Design review of a minibinder against a Peregrinibacteria aspartate kinase

The starting design is a 70-residue helical minibinder, modelled against an aspartate kinase from unclassified Candidatus Peregrinibacteria, possibly just one domain of that enzyme. Every structure and outcome here is computed rather than measured, with binding judged from how the interface of each predicted complex is rated.

Target sequence: MLKIPHAVRKIILKNSLLKFGIHHKLLNLAQVAKFIKPLVSAQTKKNVTENAIHMSLSRLQKNLSKLIPDKNNYFEIDNITINSNLCAISFLKTEETHKNINNLYNKIQKEKGYITITEGGSIITIILEEKYLKAVQQTIKQRVKYIYTSLASLGITFPEKYLKMPGLLYLIIQQIALQNINIVELASTTTEFIIYLDQKDVMLAFDTIFQKFSKNQI

Starting binder sequence: DNFTEAEMDQIIDEFAAEYGNLDEEKYPELGPLMTAWDYLEEDDPNELPIARALVAAVKKYFPDFYAQFQ

Backbone model:
Amino acid sequence: MLKIPHAVRKIILKNSLLKFGIHHKLLNLAQVAKFIKPLVSAQTKKNVTENAIHMSLSRLQKNLSKLIPDKNNYFEIDNITINSNLCAISFLKTEETHKNINNLYNKIQKEKGYITITEGGSIITIILEEKYLKAVQQTIKQRVKYIYTSLASLGITFPEKYLKMPGLLYLIIQQIALQNINIVELASTTTEFIIYLDQKDVMLAFDTIFQKFSKNQI
Amino acid sequence: DNFTEAEMDQIIDEFAAEYGNLDEEKYPELGPLMTAWDYLEEDDPNELPIARALVAAVKKYFPDFYAQFQ
Repeated sequence: MLKIPHAVRKIILKNSLLKFGIHHKLLNLAQVAKFIKPLVSAQTKKNVTENAIHMSLSRLQKNLSKLIPDKNNYFEIDNITINSNLCAISFLKTEETHKNINNLYNKIQKEKGYITITEGGSIITIILEEKYLKAVQQTIKQRVKYIYTSLASLGITFPEKYLKMPGLLYLIIQQIALQNINIVELASTTTEFIIYLDQKDVMLAFDTIFQKFSKNQI
Repeated sequence: DNFTEAEMDQIIDEFAAEYGNLDEEKYPELGPLMTAWDYLEEDDPNELPIARALVAAVKKYFPDFYAQFQ
């Protein structure tokens, strides 16, 4: 049977959003107490008051730097790269869209332009430099399912030793999500993970990942 | 006093609910003892020693509160 502080600590540390919010003092602790009260009562088998939970959260918040390191020491990344002025365009996957996209790909590759293709079950999405958007719209006449302009990519490279270690990609995505940044598209290849997001968010995303996962040399 | 483990648990729970943000300079051992209590694991062998020390500190610094349980 858990003690009240143990139950509170367990609930908070298992929820990455609550952990982040309490660590950075962003949350109303009385409201958090109300929110978790049913689970605390269930885990302790007690009729726990909101005030008891609130005080336990307050003590936890004071000591959270000792429990949650600001940096994950299990993973370090090698390099972060940014490509700006991108756009994403999605089409229904048909034989004709495949043909047209392949032709476009070859043309852009001849110019050494940036283009990637993501193929799902029913949708095919291309991501390319925004300067090519007009050419795509003139060349591919099929109906656009989705278009997103003013994108940037955040390319993250990591050591090969992490290929068989679970958790790195989750921690990266967790950090982006905690900043309330929407991810438009994802890609990965071997030791590289690429996140496509609104260009307005790329510097915050970069800083977030750099602070969390880069070697601390200062 | 010879409180049972359940009685000490109740005293600590009610104390923590009312006095959870203490001035550590005014009550020097209460802060460390509350932290030790907060970080107990399930089936921790230190639970009983910490509970006894914490109830003793509550008696020392908050005798009117402590008297409610006698």

On the binder's first helix, Asp9 forms salt bridges with target Lys3 and Lys46, Asp13 pairs with target Lys46, and Ala17 meets target Asn51 and Ala52. Binder Asn21, in the next loop, hydrogen bonds to target Ser58. On the second helix, Met34 lies against target Arg59, Trp37 against target Lys3, and Tyr39 against target Arg9, while Asp38 touches target Pro5 and pairs with target Arg59. In the binder loop that follows, Leu40 and Glu41 engage target Arg9, and Glu42 rests on target Leu2. From the third helix, Glu47 pairs with target Lys3.

All changes are to the binder, and each variant is compared with the working design, meaning the best so far.

The first variant combines Asp9Ser with Leu22Met and is predicted to bind about as well as the starting design, which stays in place. The short, neutral serine gives up the salt bridges to target Lys3 and Lys46 and only grazes those residues. In the loop, Leu22 brushes target Lys62, whereas methionine finds no lasting partner. Binder Asn21 gains contact with target Met55, which may offset the losses.

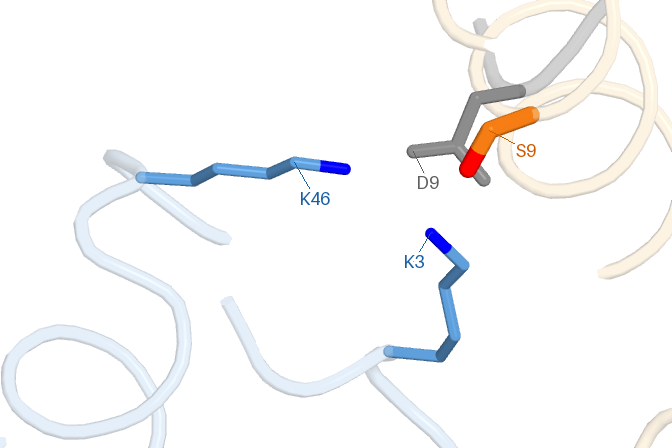
Asp9Ser beside target Lys3 and Lys46, with the old side chain gray, the new one orange and target residues blue, as in all the close-ups. Only one of the repeated predictions is pictured each time, with dashes for its possible hydrogen bonds; the discussion ignores those that don't recur across predictions.

Tyr39Met, on the second helix, is predicted to improve binding and becomes the working design. The tyrosine lies against target Arg9, while the methionine settles against target Leu67. A flexible, nonpolar side chain plausibly suits that leucine better than the aromatic ring suits the arginine.

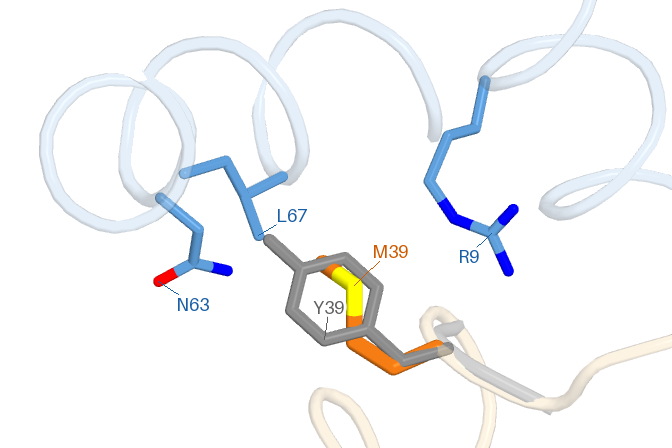
Tyr39Met with target Arg9, Asn63 and Leu67.

With Leu40Val, the design scores far below the working design. Leu40 makes a backbone hydrogen bond to target Arg9, but valine only skims target His6 and Arg9, and binder Glu42 loses its contact with target Leu2. Valine branches close to the backbone, so it may distort the loop that presents both residues. Leucine stays.

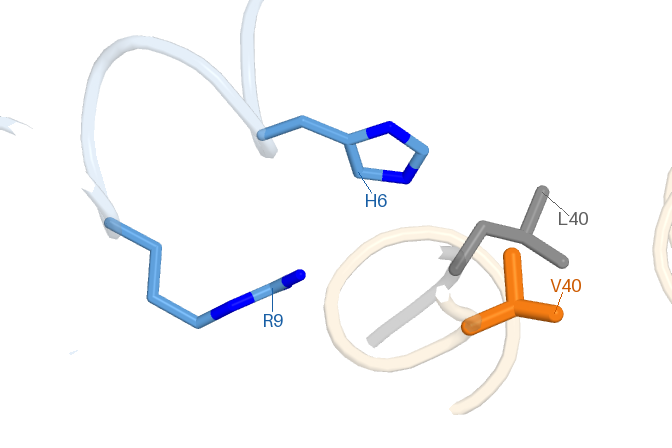
Leu40Val with target His6 and Arg9.

Asp38Trp is predicted to impair binding severely and is dropped. In the working design, this second-helix aspartate touches target Pro5, pairs with target Arg59 and hydrogen bonds through the backbone to target Arg9. With tryptophan, the binder cannot be placed reliably. Lost charge and added bulk are both plausible causes.

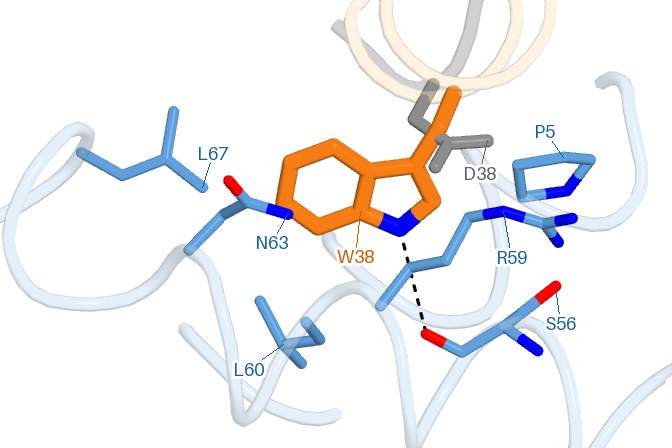
Asp38Trp with target Pro5, Ser56, Arg59, Leu60, Asn63 and Leu67.

Asp9Glu scores above the working design and is carried forward. At this stage Asp9 pairs only with target Lys3. Glutamate, one carbon longer, lies along that lysine and forms salt bridges with both it and target Lys46, so extra reach seems to help here. Binder Ala16 also gains a backbone hydrogen bond to target Arg59, and Met39 picks up contact with target Arg9.

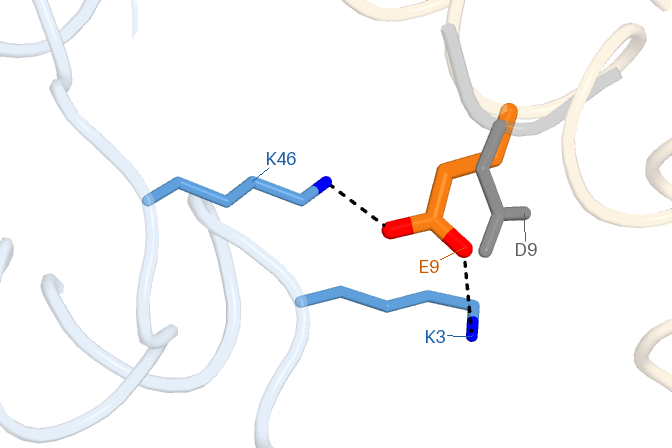
Asp9Glu with target Lys3 and Lys46.

The variant with Glu47Gln, on the third helix, is predicted to bind much worse and is set aside. Glutamine still rests against target Lys3, but an ordinary hydrogen bond replaces the salt bridge. Since the two side chains are almost the same shape, the result points to the negative charge as the feature that matters.

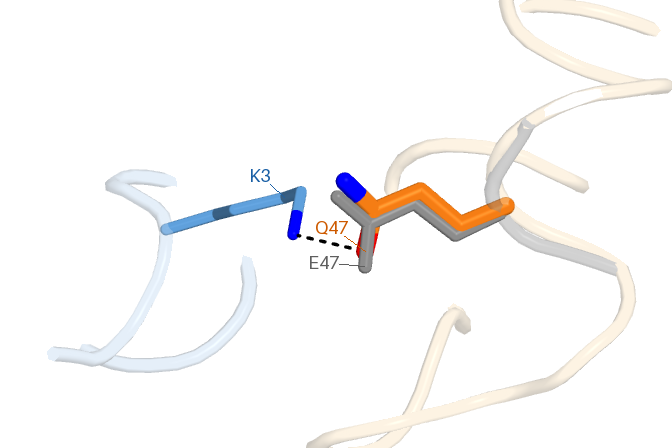
Glu47Gln with target Lys3.

Together, Asp38Asn and Glu42Arg score far below the working design, and neither is kept. The aspartate's salt bridge to target Arg59 needs a charge that asparagine lacks, and arginine puts a positive charge where Glu42 meets target Leu2. The prediction yields no dependable arrangement of the complex. Weaker attraction to a basic surface is a reasonable explanation, though the two effects cannot be separated.

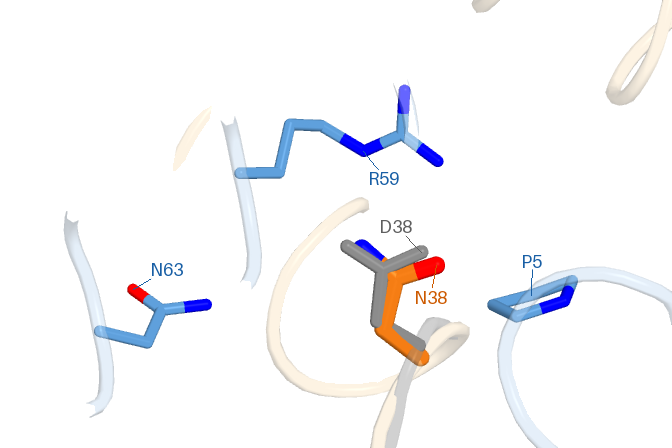
Asp38Asn, with the variant laid onto the earlier design's pose, near target Pro5, Arg59 and Asn63.

Pairing Asp13Asn with Glu42Lys is predicted to impair binding sharply, so the working design stands. Asp13 touches target Ile4 and forms a salt bridge with target Lys46, while asparagine hardly reaches either. Lysine at 42 trades the contact with target Leu2 for glancing approaches to target Met1, Leu2 and His6. Binder Thr35 gains a hydrogen bond to target Asn63, evidently too little to compensate. Both changes make the binder less negative, and either could be responsible.

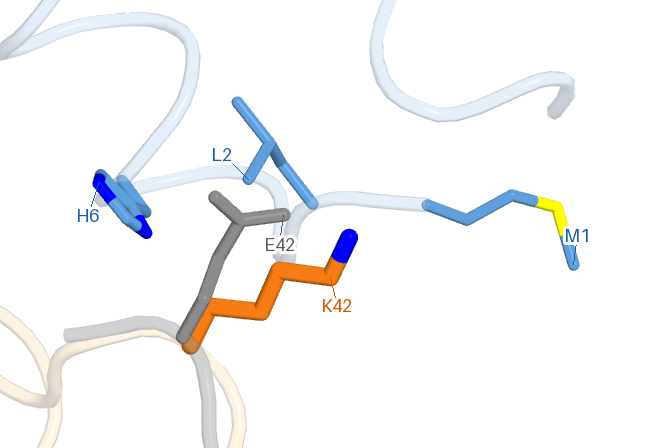
Glu42Lys with target Met1, Leu2 and His6.

A variant carrying Ala16Met and Thr35Leu is predicted to bind better, and both changes enter the working design. On the first helix, methionine lies against target Arg59 in place of the alanine's backbone hydrogen bond. On the second, Thr35 only brushes target Asn63, whereas leucine nestles against target Asn63, Lys66 and Leu67. Binder Gly20 gains a backbone hydrogen bond to target Arg59, Glu24 a salt bridge to the same arginine, and Asn21 a contact with target Met55, although Met39 leaves target Arg9. The larger nonpolar side chains probably fill space along this target helix, but the credit belongs to the pair.

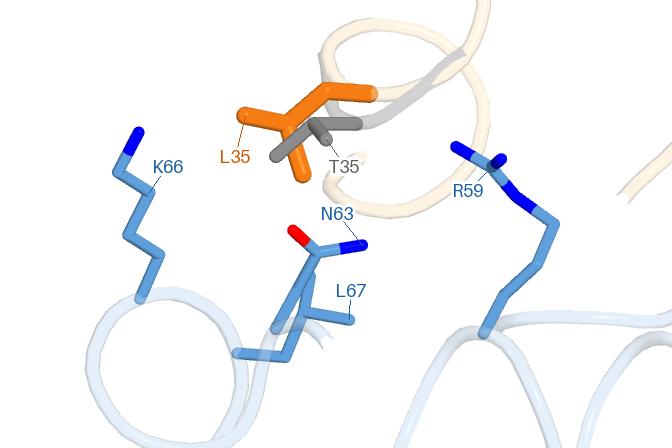
Thr35Leu with target Arg59, Asn63, Lys66 and Leu67.

Glu9Lys scores far below the working design and is discarded. It replaces the acid that bridges target Lys3 and Lys46 with another lysine, and the modelled binder no longer has a well-defined position. Repulsion between like charges is the likely reason.

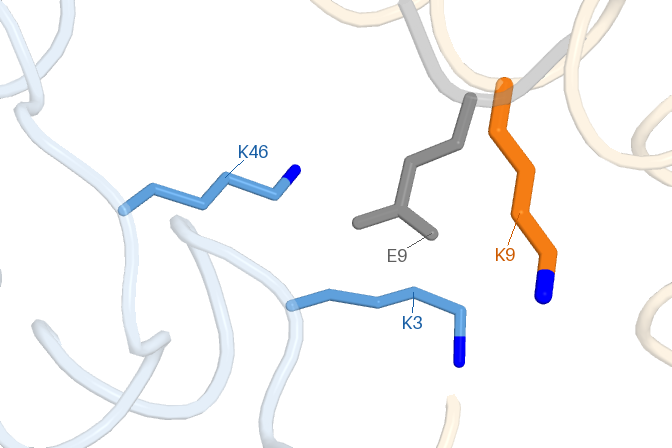
Glu9Lys with target Lys3 and Lys46.

Gly20Tyr with Trp37Leu is predicted to bind far worse, and the pair is not retained. Gly20 sits in a loop whose backbone hydrogen bonds to target Arg59, and Trp37 covers target Lys3 and Pro5. The variant's placement is too uncertain to read new contacts. Tyrosine might crowd the loop, leucine might cover too little of the target, or both may apply.

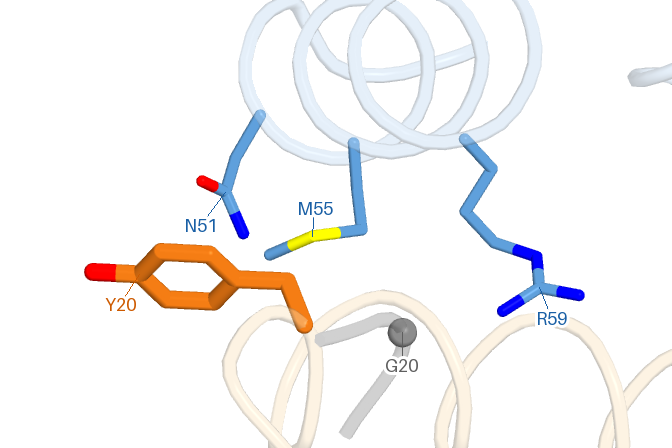
Gly20Tyr, with the variant laid onto the earlier design's pose, near target Asn51, Met55 and Arg59.

For Asp38Tyr combined with Glu41Lys, the prediction is a large drop in binding, and the working design is unchanged. Asp38 pairs with target Arg59 and now touches target Leu67 as well as Pro5. Glu41 hydrogen bonds to target His6 and pairs with target Arg9. The changes remove the acidic partners of both arginines, and no trustworthy complex emerges. Every replacement tried at 38 loses the charge and fares badly, though only tryptophan is tested alone.

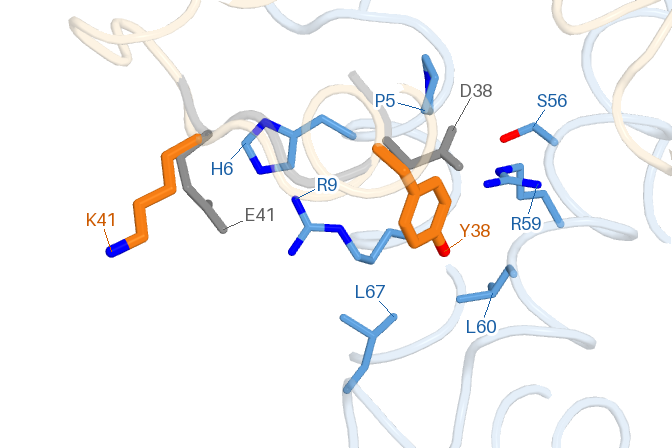
Asp38Tyr and Glu41Lys with target Pro5, His6, Arg9, Ser56, Arg59, Leu60 and Leu67.

Leu54Phe leaves predicted binding essentially unchanged and is not adopted. Neither side chain at this third-helix position keeps in touch with the target, so the larger ring has no evident way to add to the interface.

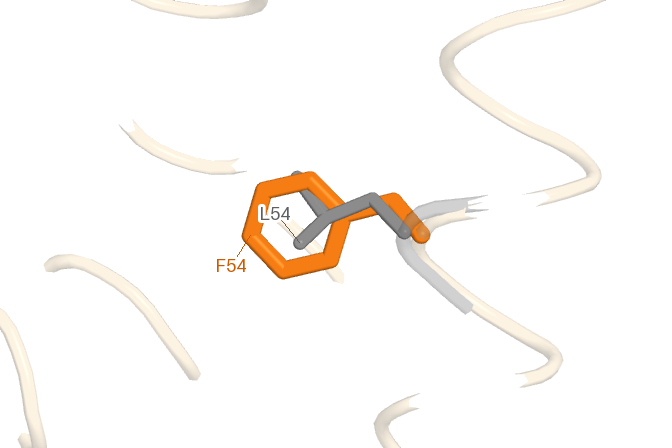
Leu54Phe, with no target residue close enough to be drawn.

Pro32Ala scores level with the working design, which keeps its proline. Neither residue at this second-helix position has a regular partner on the target. Binder Glu41 stops resting against target His6, at no apparent cost.

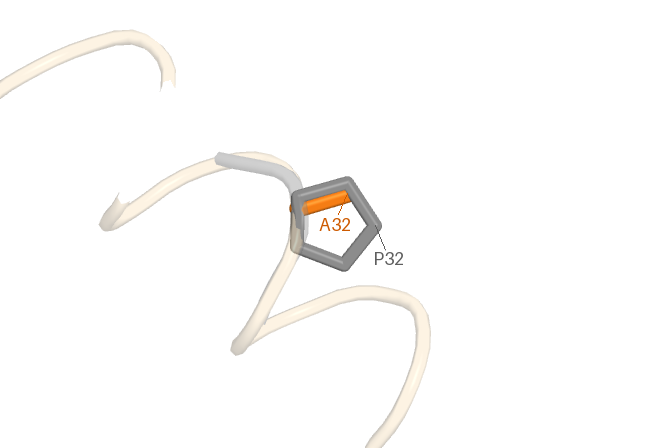
Pro32Ala, with no target residue close enough to be drawn.

Trp37Val is predicted to impair binding greatly, and tryptophan is retained. Its broad ring spans target Lys3 and Pro5, whereas valine holds no consistent contact and the binder docks in a different way. This single change suggests that the ring helps set the binder's orientation. It also makes Trp37Leu a plausible contributor to the earlier result with Gly20Tyr.

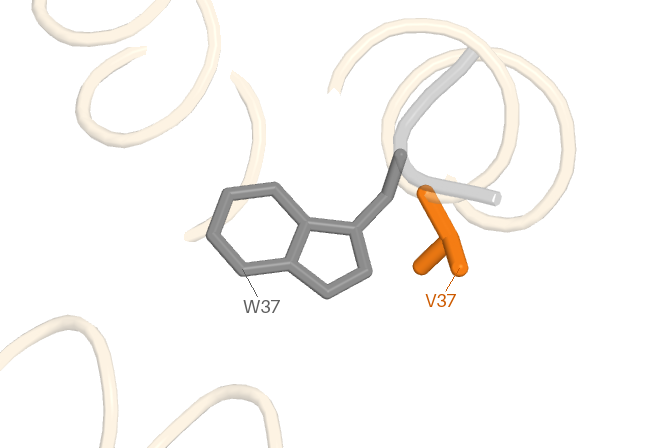
Trp37Val, with the old binder laid onto the new pose and no target residue close enough to be drawn.

With Glu9Leu, the binder is predicted to bind worse, though the drop is smaller than with lysine, and glutamate stays. Leucine still touches target Lys3 but cannot form salt bridges with it or with target Lys46. Binder Trp37 also loses contact with target Pro5, and Glu41 no longer lies against target His6. Lost charge may be only part of the cause, since serine was tolerated here in the first variant, albeit alongside another change.

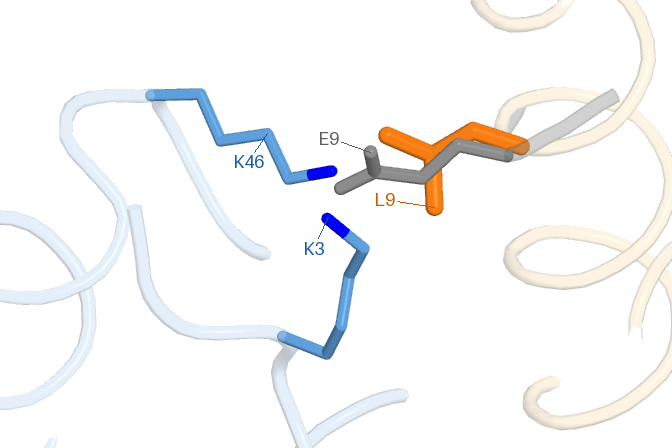
Glu9Leu with target Lys3 and Lys46.

Glu9Asp scores about the same as the working design and does not replace it. Aspartate keeps the salt bridge to target Lys3 but not the one to target Lys46, and binder Glu41 again eases off target His6. The advantage glutamate showed earlier therefore seems to depend on the rest of the design, which now includes Met16 and Leu35. The contacts do not explain why.

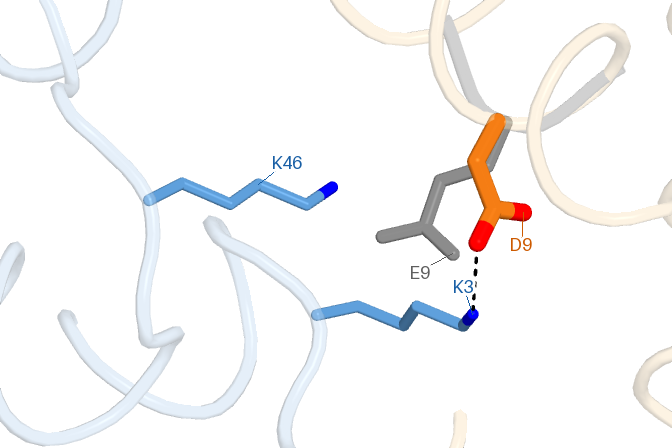
Glu9Asp with target Lys3 and Lys46.

The best design overall carries Asp9Glu, Ala16Met, Thr35Leu and Tyr39Met. It is predicted to bind far better than the starting design, and its interface is modelled with confidence.

Final binder sequence: DNFTEAEMEQIIDEFMAEYGNLDEEKYPELGPLMLAWDMLEEDDPNELPIARALVAAVKKYFPDFYAQFQ

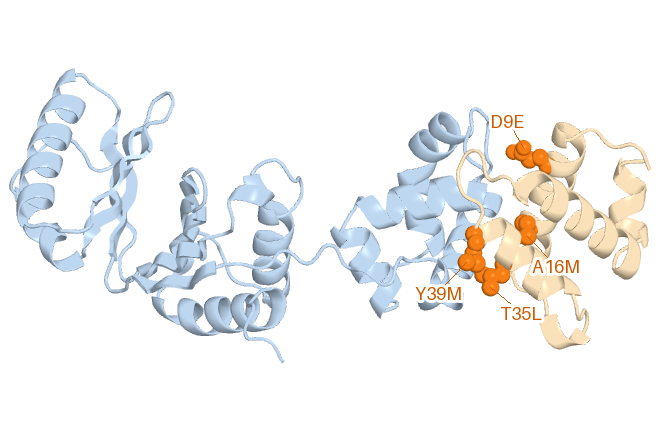
The whole final complex, with the target pale blue, the binder pale orange and the side chains that differ from the start shown as orange spheres.

For this target, the predictions favor an acidic binder face with well-placed nonpolar side chains. Target Lys3 is best served by a negative charge at binder position 47, an acid of either length at 9, and the broad ring of Trp37, which also covers target Pro5. Asp38 supplies a compact acid for target Arg59, and Leu40 appears to keep its loop in shape against target Arg9. Binder Asp13, Gly20, Glu41 and Glu42 are worth preserving, although they were changed only in pairs.

Along the target helix running through Arg59 and Leu67, the predictions favor methionine at binder position 39 and the combination of Met16 and Leu35. Positions 32 and 54 offer little with the substitutions tried. The changes to avoid are positive charges in place of interface acids, a neutral residue at 47, leucine at 9, a bulky aromatic at 38, a smaller side chain at 37 and valine at 40.